A binder for this site had to cover the nonpolar side chains of a β-sheet while accommodating the charged and polar residues around them. Burying hydrocarbon is generally favorable, but stripping water from a charge is costly unless a partner compensates. The target was an organic solvent tolerance-like N-terminal domain-containing protein from Alphaproteobacteria, and the binder was a 66-residue, three-helix minibinder.

Target sequence: MKNLLIIFFVLFLSSLSSDDYKIDIHGKIVNSLKHKYSNNSYYSILKLDGTFTDNFSNYGNFNALVSLEIDNSELKQHFFSAELTYQDGSIFYGQGSRTSREFEQGIGKLLITSANKRLTELVGVKCVYAINFFRSTSFTLTKCKITNSQKEALSNISSNKE

Starting binder sequence: MTDEEFDYNWRVLIAFLDSISDDSDANEDFAKALLPLLEHGSKTASSPKGRRFYADLYEVLKSDLQ

Computed backbone of the complex, before any changes:
């Protein structure tokens, strides 16, 4: 195992730096369709389901539909639409893509495109995510820069039941 | 790519995510320090997929700092 000074620096700087919104998403590929069109190349549609927690003590369910293309073992196209349903029934929808070429491990971007209730404050927020697949299970850490108004909305999701 | 390399790369992704998600001066200094390490990985990682992994992160971080 190679130990890395970068990991120590990240842990230190992360504790100093962030009022960011963080979402931990655990998903599973529950359905997939694949069209192989040459050796090591295919188009695929994936359905993911799972759960999330965030750094404001919220939790709920996650689902997404993903379209992607692998060409000669390289991720060439990737697009997803995701839905996060919070514990009080609030929902946001987001869309995004990978910005890296490995499917099983990489980084991407997410835009929150619509929402209801207090989560409407988050529409237009841009996020970056890191994703790691273990077999059919995904582990995603998403980080979004948010305003104080958006932080207040996230902190008070359950307290304004209307 | 080996299981050990794959696991190590996840830790690199977590570090990378912290470097591009916050505009603080300390985070920017960390991101600038990270850039040459990613470039080094893009040339020296043992597998072609590993070299591509670092190259992709390097280009994203470089773009974000500009």
């Amino acid at each position: 195992m190679k130990n890395l000074l970068i990991i120590f620096f990240v842990l230190f700087l992360s504790s100093l730096s962030s009022d960011d919104y963080k979402i931990d998403i655990h998903g599973k590929i529950v359905n997939s369709l694949k069209h192989k069109y040459s050796n090591n190349s295919y188009y695929s549609i994936l359905k993911l389901d799972g759960t999330f927690t965030d750094n404001f003590s919220n939790y709920g369910n996650f689902n997404a539909l993903v379209s992607l293309e692998i060409d000669n073992s390289e991720l060439k196209q990737h697009f997803f639409s995701a839905e996060l349903t919070y514990q009080d029934g609030s929902i946001f929808y987001g869309q995004g893509s990978r910005t890296s070429r490995e499917f099983e491990q990489g980084i991407g971007k997410l835009l929150i495109t619509s929402a209801n209730k207090r989560l409407t404050e988050l529409v237009g927020v841009k996020c970056v995510y890191a994703i790691n697949f273990f077999r059919s299970t995904s582990f995603t850490l998403t980080k979004c820069k948010i305003t104080n108004s958006q932080k207040e909305a996230l902190s008070n999701i359950s307290s304004n039941k209307e | 790519m080996t299981d050990e390399e794959f696991d190590y790369n996840w830790r690199v992704l977590i570090a990378f995510l912290d470097s591009i998600s916050d505009d603080s001066d300390a985070n920017e200094d960390f991101a600038k320090a990270l850039l040459p390490l990613l470039e080094h990985g893009s040339k020296t990682a043992s597998s072609p997929k590993g070299r591509r992994f670092y190259a992709d992160l390097y280009e994203v971080l470089k773009s974000d700092l500009q």

All structures and binding effects came from computation rather than measurement. Each candidate was made from, and compared with, the best design so far, termed the reference. Substitutions were always in the binder.

## Candidate 1: Leu37Asn

No effect on affinity was expected from Leu37Asn, and the starting design remained the reference. In helix 2, leucine had rested against target Ile6, whereas asparagine only grazed Ile6 and Asn3. That hydrophobic contact apparently contributed little.

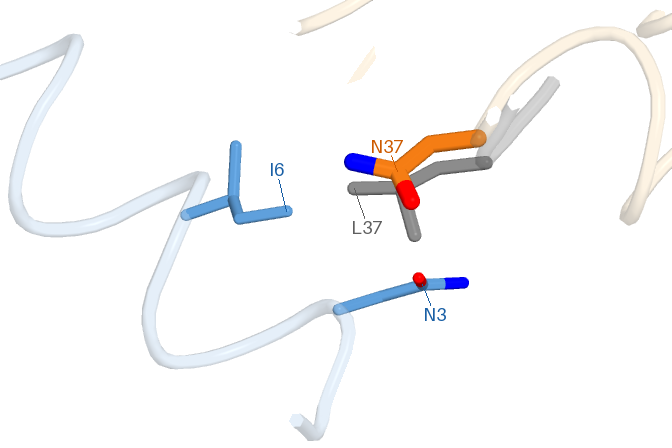
Leu37Asn, with the old side chain in gray, the new one in orange, and target Asn3 and Ile6 in blue. These views use one predicted model apiece and draw its polar contacts as dashes; the text follows the consensus of the predictions, so the two can differ.

## Candidate 2: Arg52Glu

The predicted effect of Arg52Glu was weaker binding, and it was discarded. Arg52, in helix 3, had formed salt bridges with target Glu74 and Glu102 while lying against the like-charged Arg101. Glutamate still touched Arg101 but lost the bridges and brought a negative charge near Glu74, a plausible source of repulsion. Binder Lys49 and Phe53 also lost their packing against target Glu102 and Gln105, respectively.

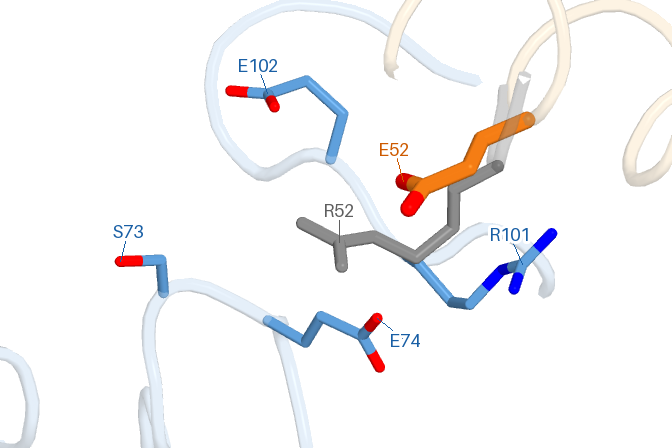
Arg52Glu with target Ser73, Glu74, Arg101 and Glu102.

## Candidate 3: Asp18Tyr

Incorporating Asp18Tyr was predicted to reduce affinity sharply, so aspartate stayed. In helix 1, Asp18 had formed a salt bridge with target Lys143. The variant could not be placed reliably on the target, leaving the lost charge pair and the added bulk as possible causes.

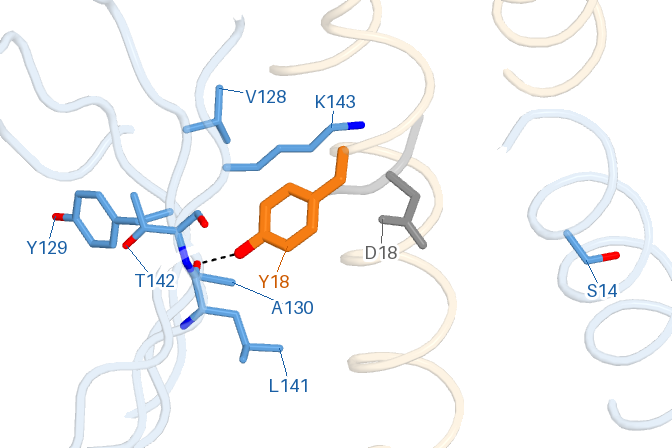
Asp18Tyr with target residues including Leu141, Thr142 and Lys143.

## Candidate 4: Ala15Leu, Asp22Ser, Asp23Glu and Ala26Ser

With Ala15Leu, Asp22Ser, Asp23Glu and Ala26Ser in place, modelled binding fell steeply, and the set was dropped. Neither alanine, in helices 1 and 2, had touched the target consistently. In the intervening loop, Asp22 had sat near the like-charged target Asp20, and Asp23 had brushed target Lys145. These sparse contacts did not explain the loss, and the variant gave no dependable complex to inspect.

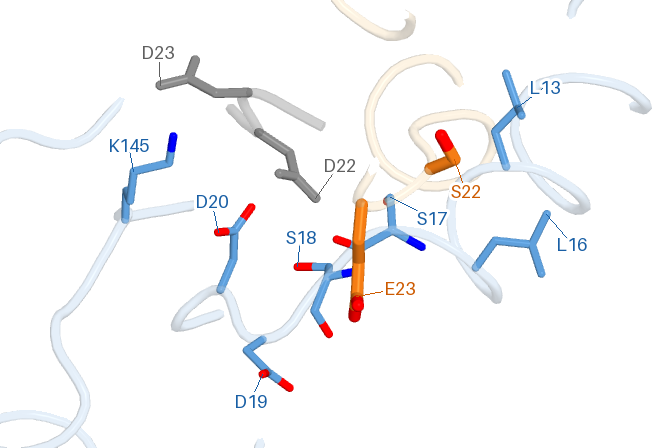
Asp22Ser and Asp23Glu, overlaid on the reference pose, with target residues including Asp20 and Lys145.

## Candidate 5: Arg52Val

In silico, Arg52Val left affinity about the same, and the reference stood. Valine kept contact with target Arg101 and gave up the salt bridges to Glu74 and Glu102. Those bridges therefore seemed dispensable, perhaps because removing the positive charge also relieved repulsion from Arg101.

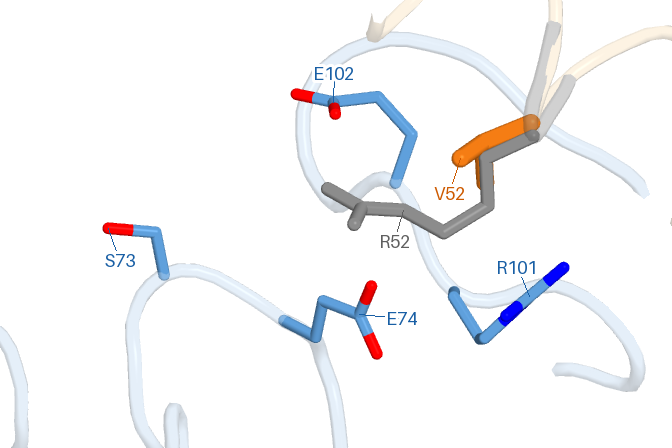
Arg52Val with target Ser73, Glu74, Arg101 and Glu102.

## Candidate 6: Leu17Gly

The predicted effect of Leu17Gly on affinity was severely detrimental, and it was rejected. Leu17 had reached from helix 1 to target Val128, Tyr129, Leu141 and Lys143. No reliable binding mode emerged for glycine, which probably left this largely nonpolar patch uncovered and may also have loosened the helix.

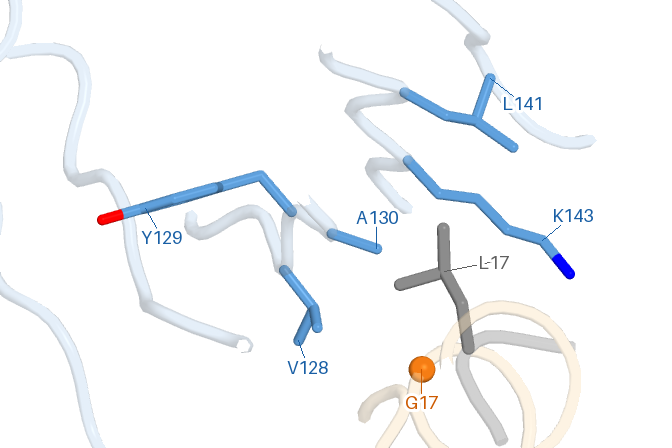
Leu17Gly with target Val128, Tyr129, Ala130, Leu141 and Lys143.

## Candidate 7: Phe53Met

Phe53Met was expected to make binding neither stronger nor weaker, and was not retained. The helix 3 phenylalanine had leaned on target Gln105, which methionine scarcely reached. Binder Lys49 meanwhile gained a salt bridge to target Glu104, so the ring's contact was presumably either minor or compensated.

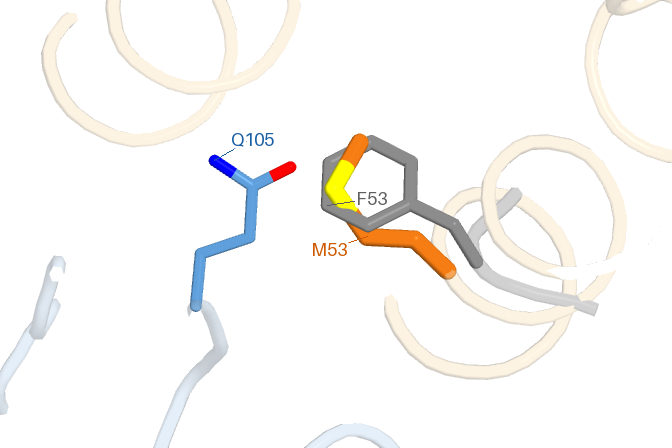
Phe53Met with target Gln105.

## Candidate 8: Arg52Gln

Incorporating Arg52Gln was expected to reduce affinity, and arginine was kept. Glutamine lay against target Arg101 and hydrogen-bonded to it, but the bridges to Glu74 and Glu102 disappeared and the binder shifted. Since valine had shed the same bridges without penalty, the shift or the cost of partly burying an amide may have been responsible.

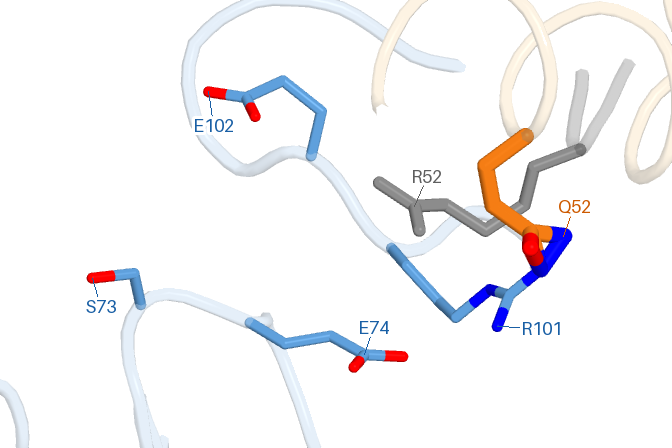
Arg52Gln with target Ser73, Glu74, Arg101 and Glu102.

## Candidate 9: Trp10Leu, Ala15Ser, Phe16Val and Arg52Tyr

With Trp10Leu, Ala15Ser, Phe16Val and Arg52Tyr in place, predicted binding fell greatly, and the reference was unchanged. In helix 1, Trp10 had covered target Ala130, Ile131 and Asn132, Phe16 had met target Ile107, and Ala15 had no steady partner. Shrinking the aromatic side chains could have removed important packing, and tyrosine could not reproduce the salt bridges of Arg52. The variant had no trustworthy pose, however, and no single substitution could be blamed.

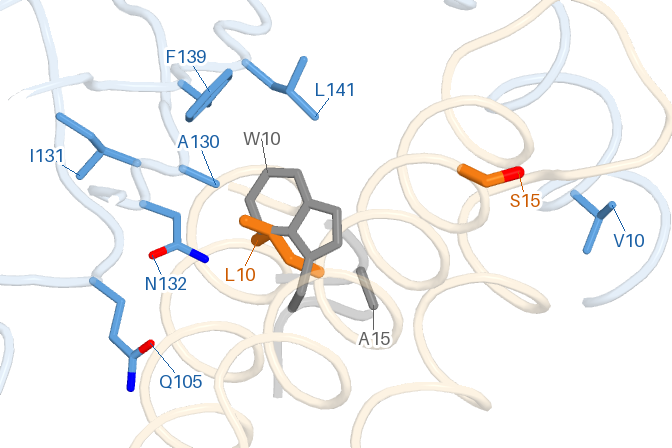
Trp10Leu and Ala15Ser with target residues including Ala130, Ile131 and Asn132.

## Candidate 10: Phe16Val

In silico, Phe16Val alone raised affinity, and this candidate became the reference. Valine only skimmed target Ile107, where the ring had rested. The binder shifted, bringing its Val60 against Ile107 and easing its Phe53 away from target Gln105. The smaller side chain may have allowed a better overall fit, a benefit hidden among the other substitutions of candidate 9.

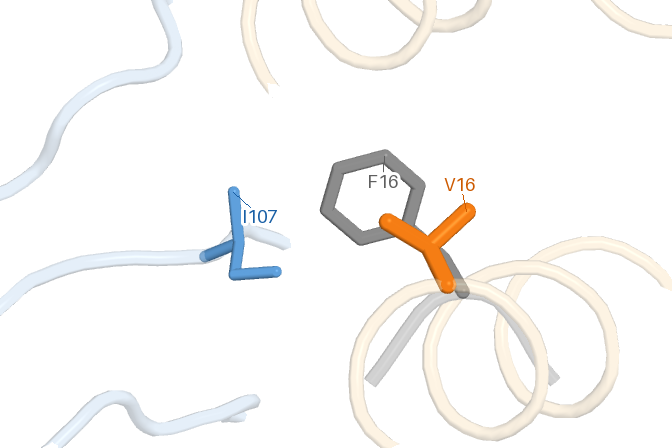
Phe16Val with target Ile107.

## Candidate 11: Leu17Phe

The computed effect of Leu17Phe on affinity was beneficial, and it joined Val16 in the reference. Phenylalanine preserved leucine's contacts with target Val128, Tyr129, Ala130, Leu141 and Lys143, adding Thr142 and a backbone hydrogen bond to Lys143. Binder Trp10 gained packing against target Leu141, as did binder Leu13 against target Ile107 and Ala130. The broad ring appeared to seat helix 1 more fully on the sheet, although binder Asn9 lost its hydrogen bond to target Gln105 and binder Leu57 left Ile107.

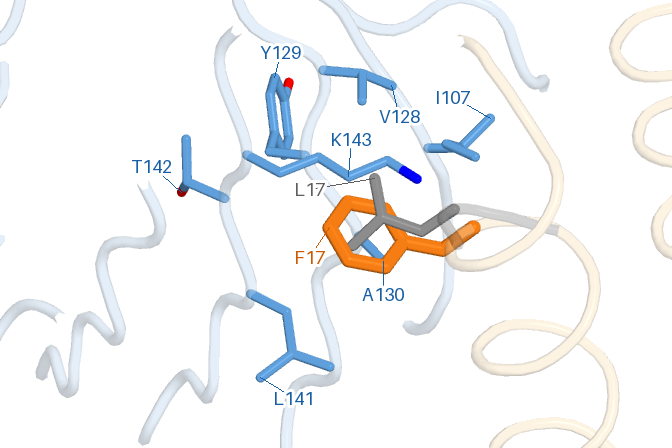
Leu17Phe with target residues including Val128, Leu141, Thr142 and Lys143.

## Candidate 12: Phe17Met

The expected result of Phe17Met was weaker binding, so phenylalanine stayed. Methionine covered much of the same patch and reached target Ile107, but lost Thr142 and the backbone hydrogen bond to Lys143. Binder Trp10 and Leu13 lost packing against target Leu141 and Ile107, respectively, and binder Asp22 approached the like-charged target Asp20. Although binder Leu57 regained Ile107, a flexible chain seemed to support helix 1 less well than a rigid ring.

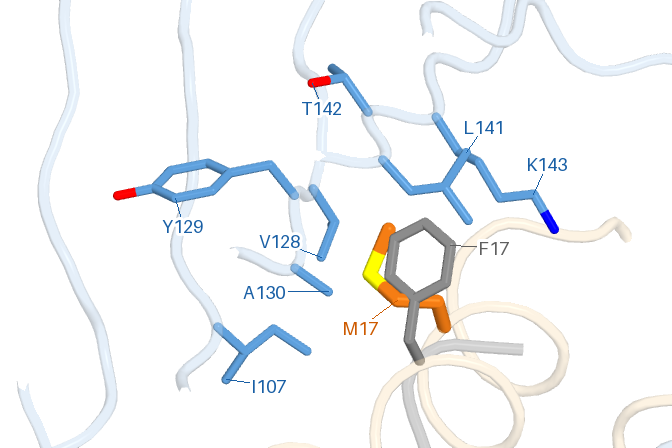
Phe17Met with target residues including Ile107, Val128, Thr142 and Lys143.

## Candidate 13: Ala55Ser

Incorporating Ala55Ser was not predicted to alter affinity, and it was not carried forward. Both small side chains made only glancing contact with target Arg101 from helix 3, so the added hydroxyl apparently had little to engage.

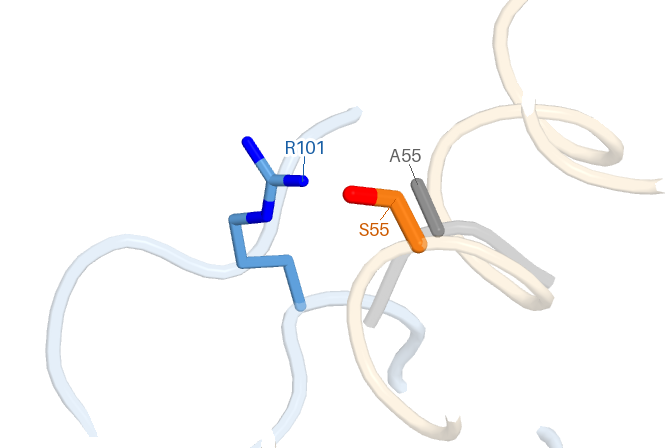
Ala55Ser with target Arg101.

## Candidate 14: Phe17Tyr

With Phe17Tyr in place, computed binding fell drastically, and phenylalanine was again retained. Tyrosine adds only a hydroxyl to the ring that had lain across target Val128 to Ala130 and Leu141 to Lys143. That group may have clashed or been buried without a hydrogen-bond partner, although no credible complex was available to check either explanation.

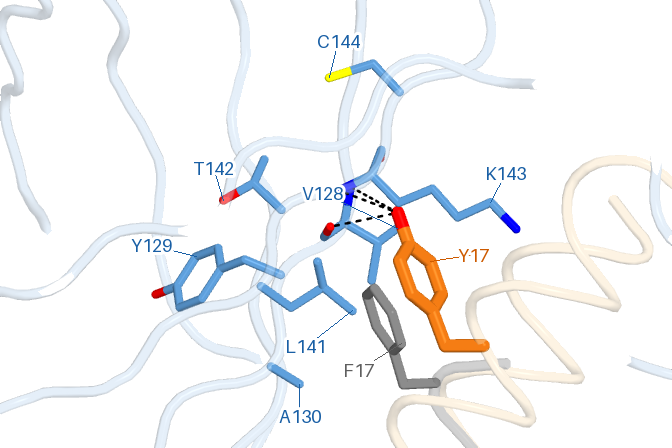
Phe17Tyr with target residues including Val128, Leu141, Lys143 and Cys144.

## Candidate 15: Arg52Leu

In silico, Arg52Leu made no appreciable difference to affinity, and the reference held. Leucine lay against target Glu74 and Arg101 without arginine's salt bridges. Binder Leu57 regained target Ile107, while binder Lys49 lost its bridge to target Glu104. As with valine, nonpolar contact seemed an adequate replacement for charge pairing here.

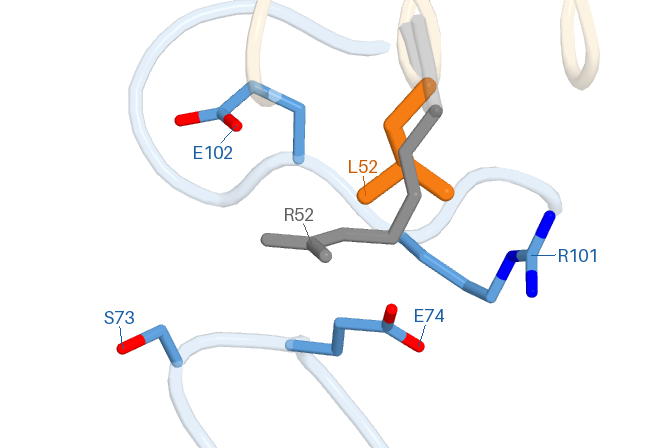
Arg52Leu with target Ser73, Glu74, Arg101 and Glu102.

## Candidate 16: Phe6Lys, Lys49Arg, Phe53Val and Ser63Glu

The joint effect of Phe6Lys, Lys49Arg, Phe53Val and Ser63Glu on predicted affinity was beneficial, and all four entered the reference. In helix 1, Lys6 kept phenylalanine's packing against target Glu104 and Gln105 and its backbone hydrogen bond to Gln105. It lost contact with target Asn132 but added a salt bridge to Glu104 and a hydrogen bond to the backbone of Phe133.

In helix 3, Arg49 bridged only to target Glu102, whereas lysine had lain against it and bridged to Glu104 as well. Val53 settled against Glu102, which phenylalanine had merely brushed, and binder Leu57 returned to target Ile107. Position 63 had no steady contact before or after. Lys6 offered a plausible explanation, with a long chain for packing and a charged tip for pairing, but its contribution was not isolated.

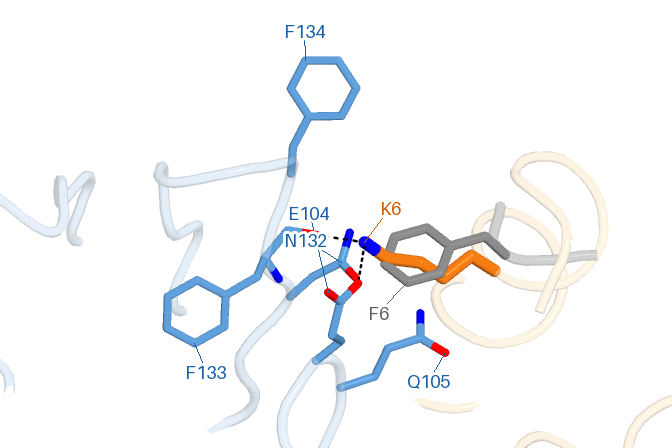
Phe6Lys with target Glu104, Gln105, Asn132, Phe133 and Phe134.

## Candidate 17: Asn9Ser

Asn9Ser was predicted to leave binding much as it was, and was not adopted. Serine hydrogen-bonded from helix 1 to target Gln105, which asparagine had only grazed, but binder Lys6 lost its packing against that residue. The gain and loss may have cancelled.

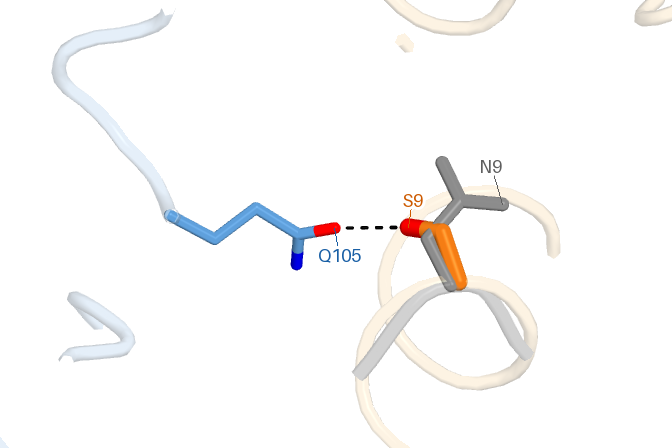
Asn9Ser with target Gln105.

## Candidate 18: Met1Val, Lys6Ile, Leu34Phe and Arg52Lys

Incorporating Met1Val, Lys6Ile, Leu34Phe and Arg52Lys was predicted to reduce affinity greatly, and the set was rejected. At the N-terminus, valine lost methionine's contact with target Glu102. Ile6 kept only the backbone hydrogen bond to target Gln105, giving up lysine's packing and its bonds to Glu104 and Phe133. Lys52 preserved arginine's links to target Ser73, Arg101 and Glu102 but lost Glu74, and position 34 in helix 2 still had no steady partner. New packing by binder Arg49 against target Glu102, Glu104 and Gln105 evidently did not compensate. The losses at position 6 were suggestive, but could not be separated from the rest.

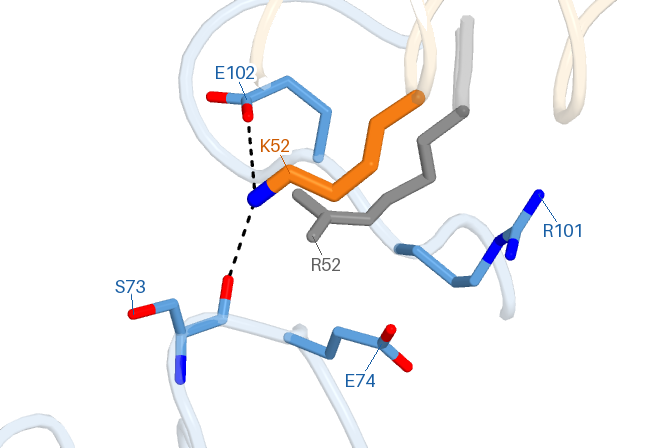
Arg52Lys with target Ser73, Glu74, Arg101 and Glu102.

## Candidate 19: Arg52Gln

With Arg52Gln in the updated reference, modelled binding stayed level, and arginine was retained. Glutamine still lay against target Arg101 but lost the links to Ser73, Glu74 and Glu102. Binder Asp56 exchanged its salt bridge to Arg101 for a hydrogen bond to the Glu102 backbone, and binder Arg49 gained packing against Glu102. These adjustments may explain why a substitution unfavorable in candidate 8 was tolerated here.

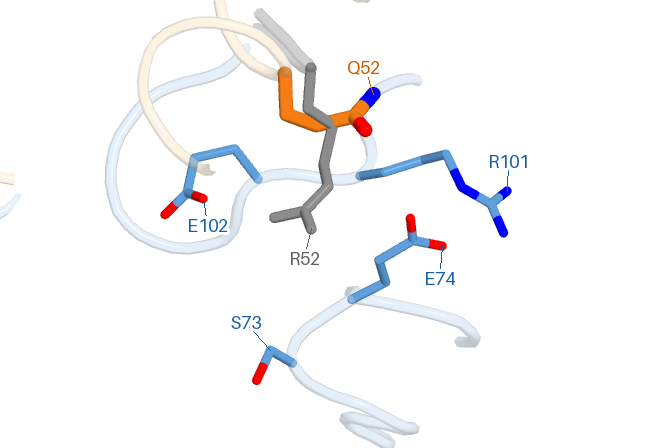
Arg52Gln with target Ser73, Glu74, Arg101 and Glu102.

## Final design and target preferences

The best design was candidate 16, which carried Phe6Lys, Phe16Val, Leu17Phe, Lys49Arg, Phe53Val and Ser63Glu. It was predicted to bind far better than the starting design, and its interface was modelled with confidence.

Final binder sequence: MTDEEKDYNWRVLIAVFDSISDDSDANEDFAKALLPLLEHGSKTASSPRGRRVYADLYEVLKEDLQ

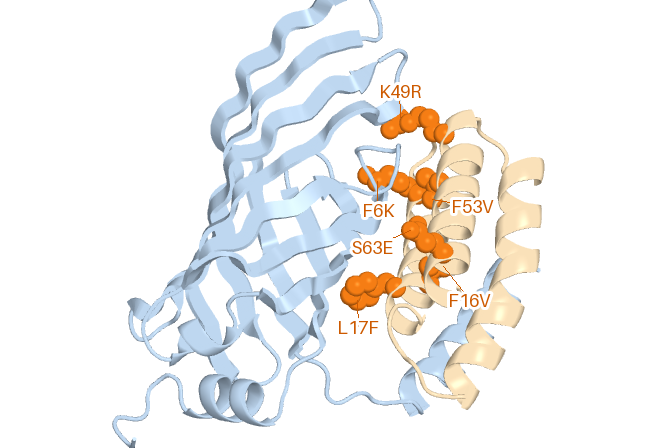
The final complex, with the target in pale blue, the binder in pale orange, and side chains that differ from the start as orange spheres.

The predictions favored a hydrophobic face on helix 1, with binder Trp10, Leu13, Ile14 and Phe17 covering the target sheet around Ile107, Val128, Ala130 and Leu141. Position 17 was particularly selective: phenylalanine surpassed leucine and methionine, while glycine and tyrosine were strongly disfavored. At neighboring position 16, valine was preferred to a bulky ring.

Around this core, the favored design matched the target's charges. Binder Lys6 paired with target Glu104, Arg49 with target Glu102, Asp56 with target Arg101 and Asp23 with target Lys145, although none of these positions was varied alone. Binder Asp18 ended with a backbone hydrogen bond to target Lys143, and its earlier replacement by tyrosine had been costly. Position 52 accepted arginine, valine or leucine, and glutamine only in the later background, while the single substitutions at 9, 37, 53 and 55 mattered little. Overall, the predictions favored keeping Phe17, Val16 and Asp18 within a charge-matched rim, and avoiding a void or a ring hydroxyl at 17, tyrosine at 18, and a negative charge at 52 beside target Glu74.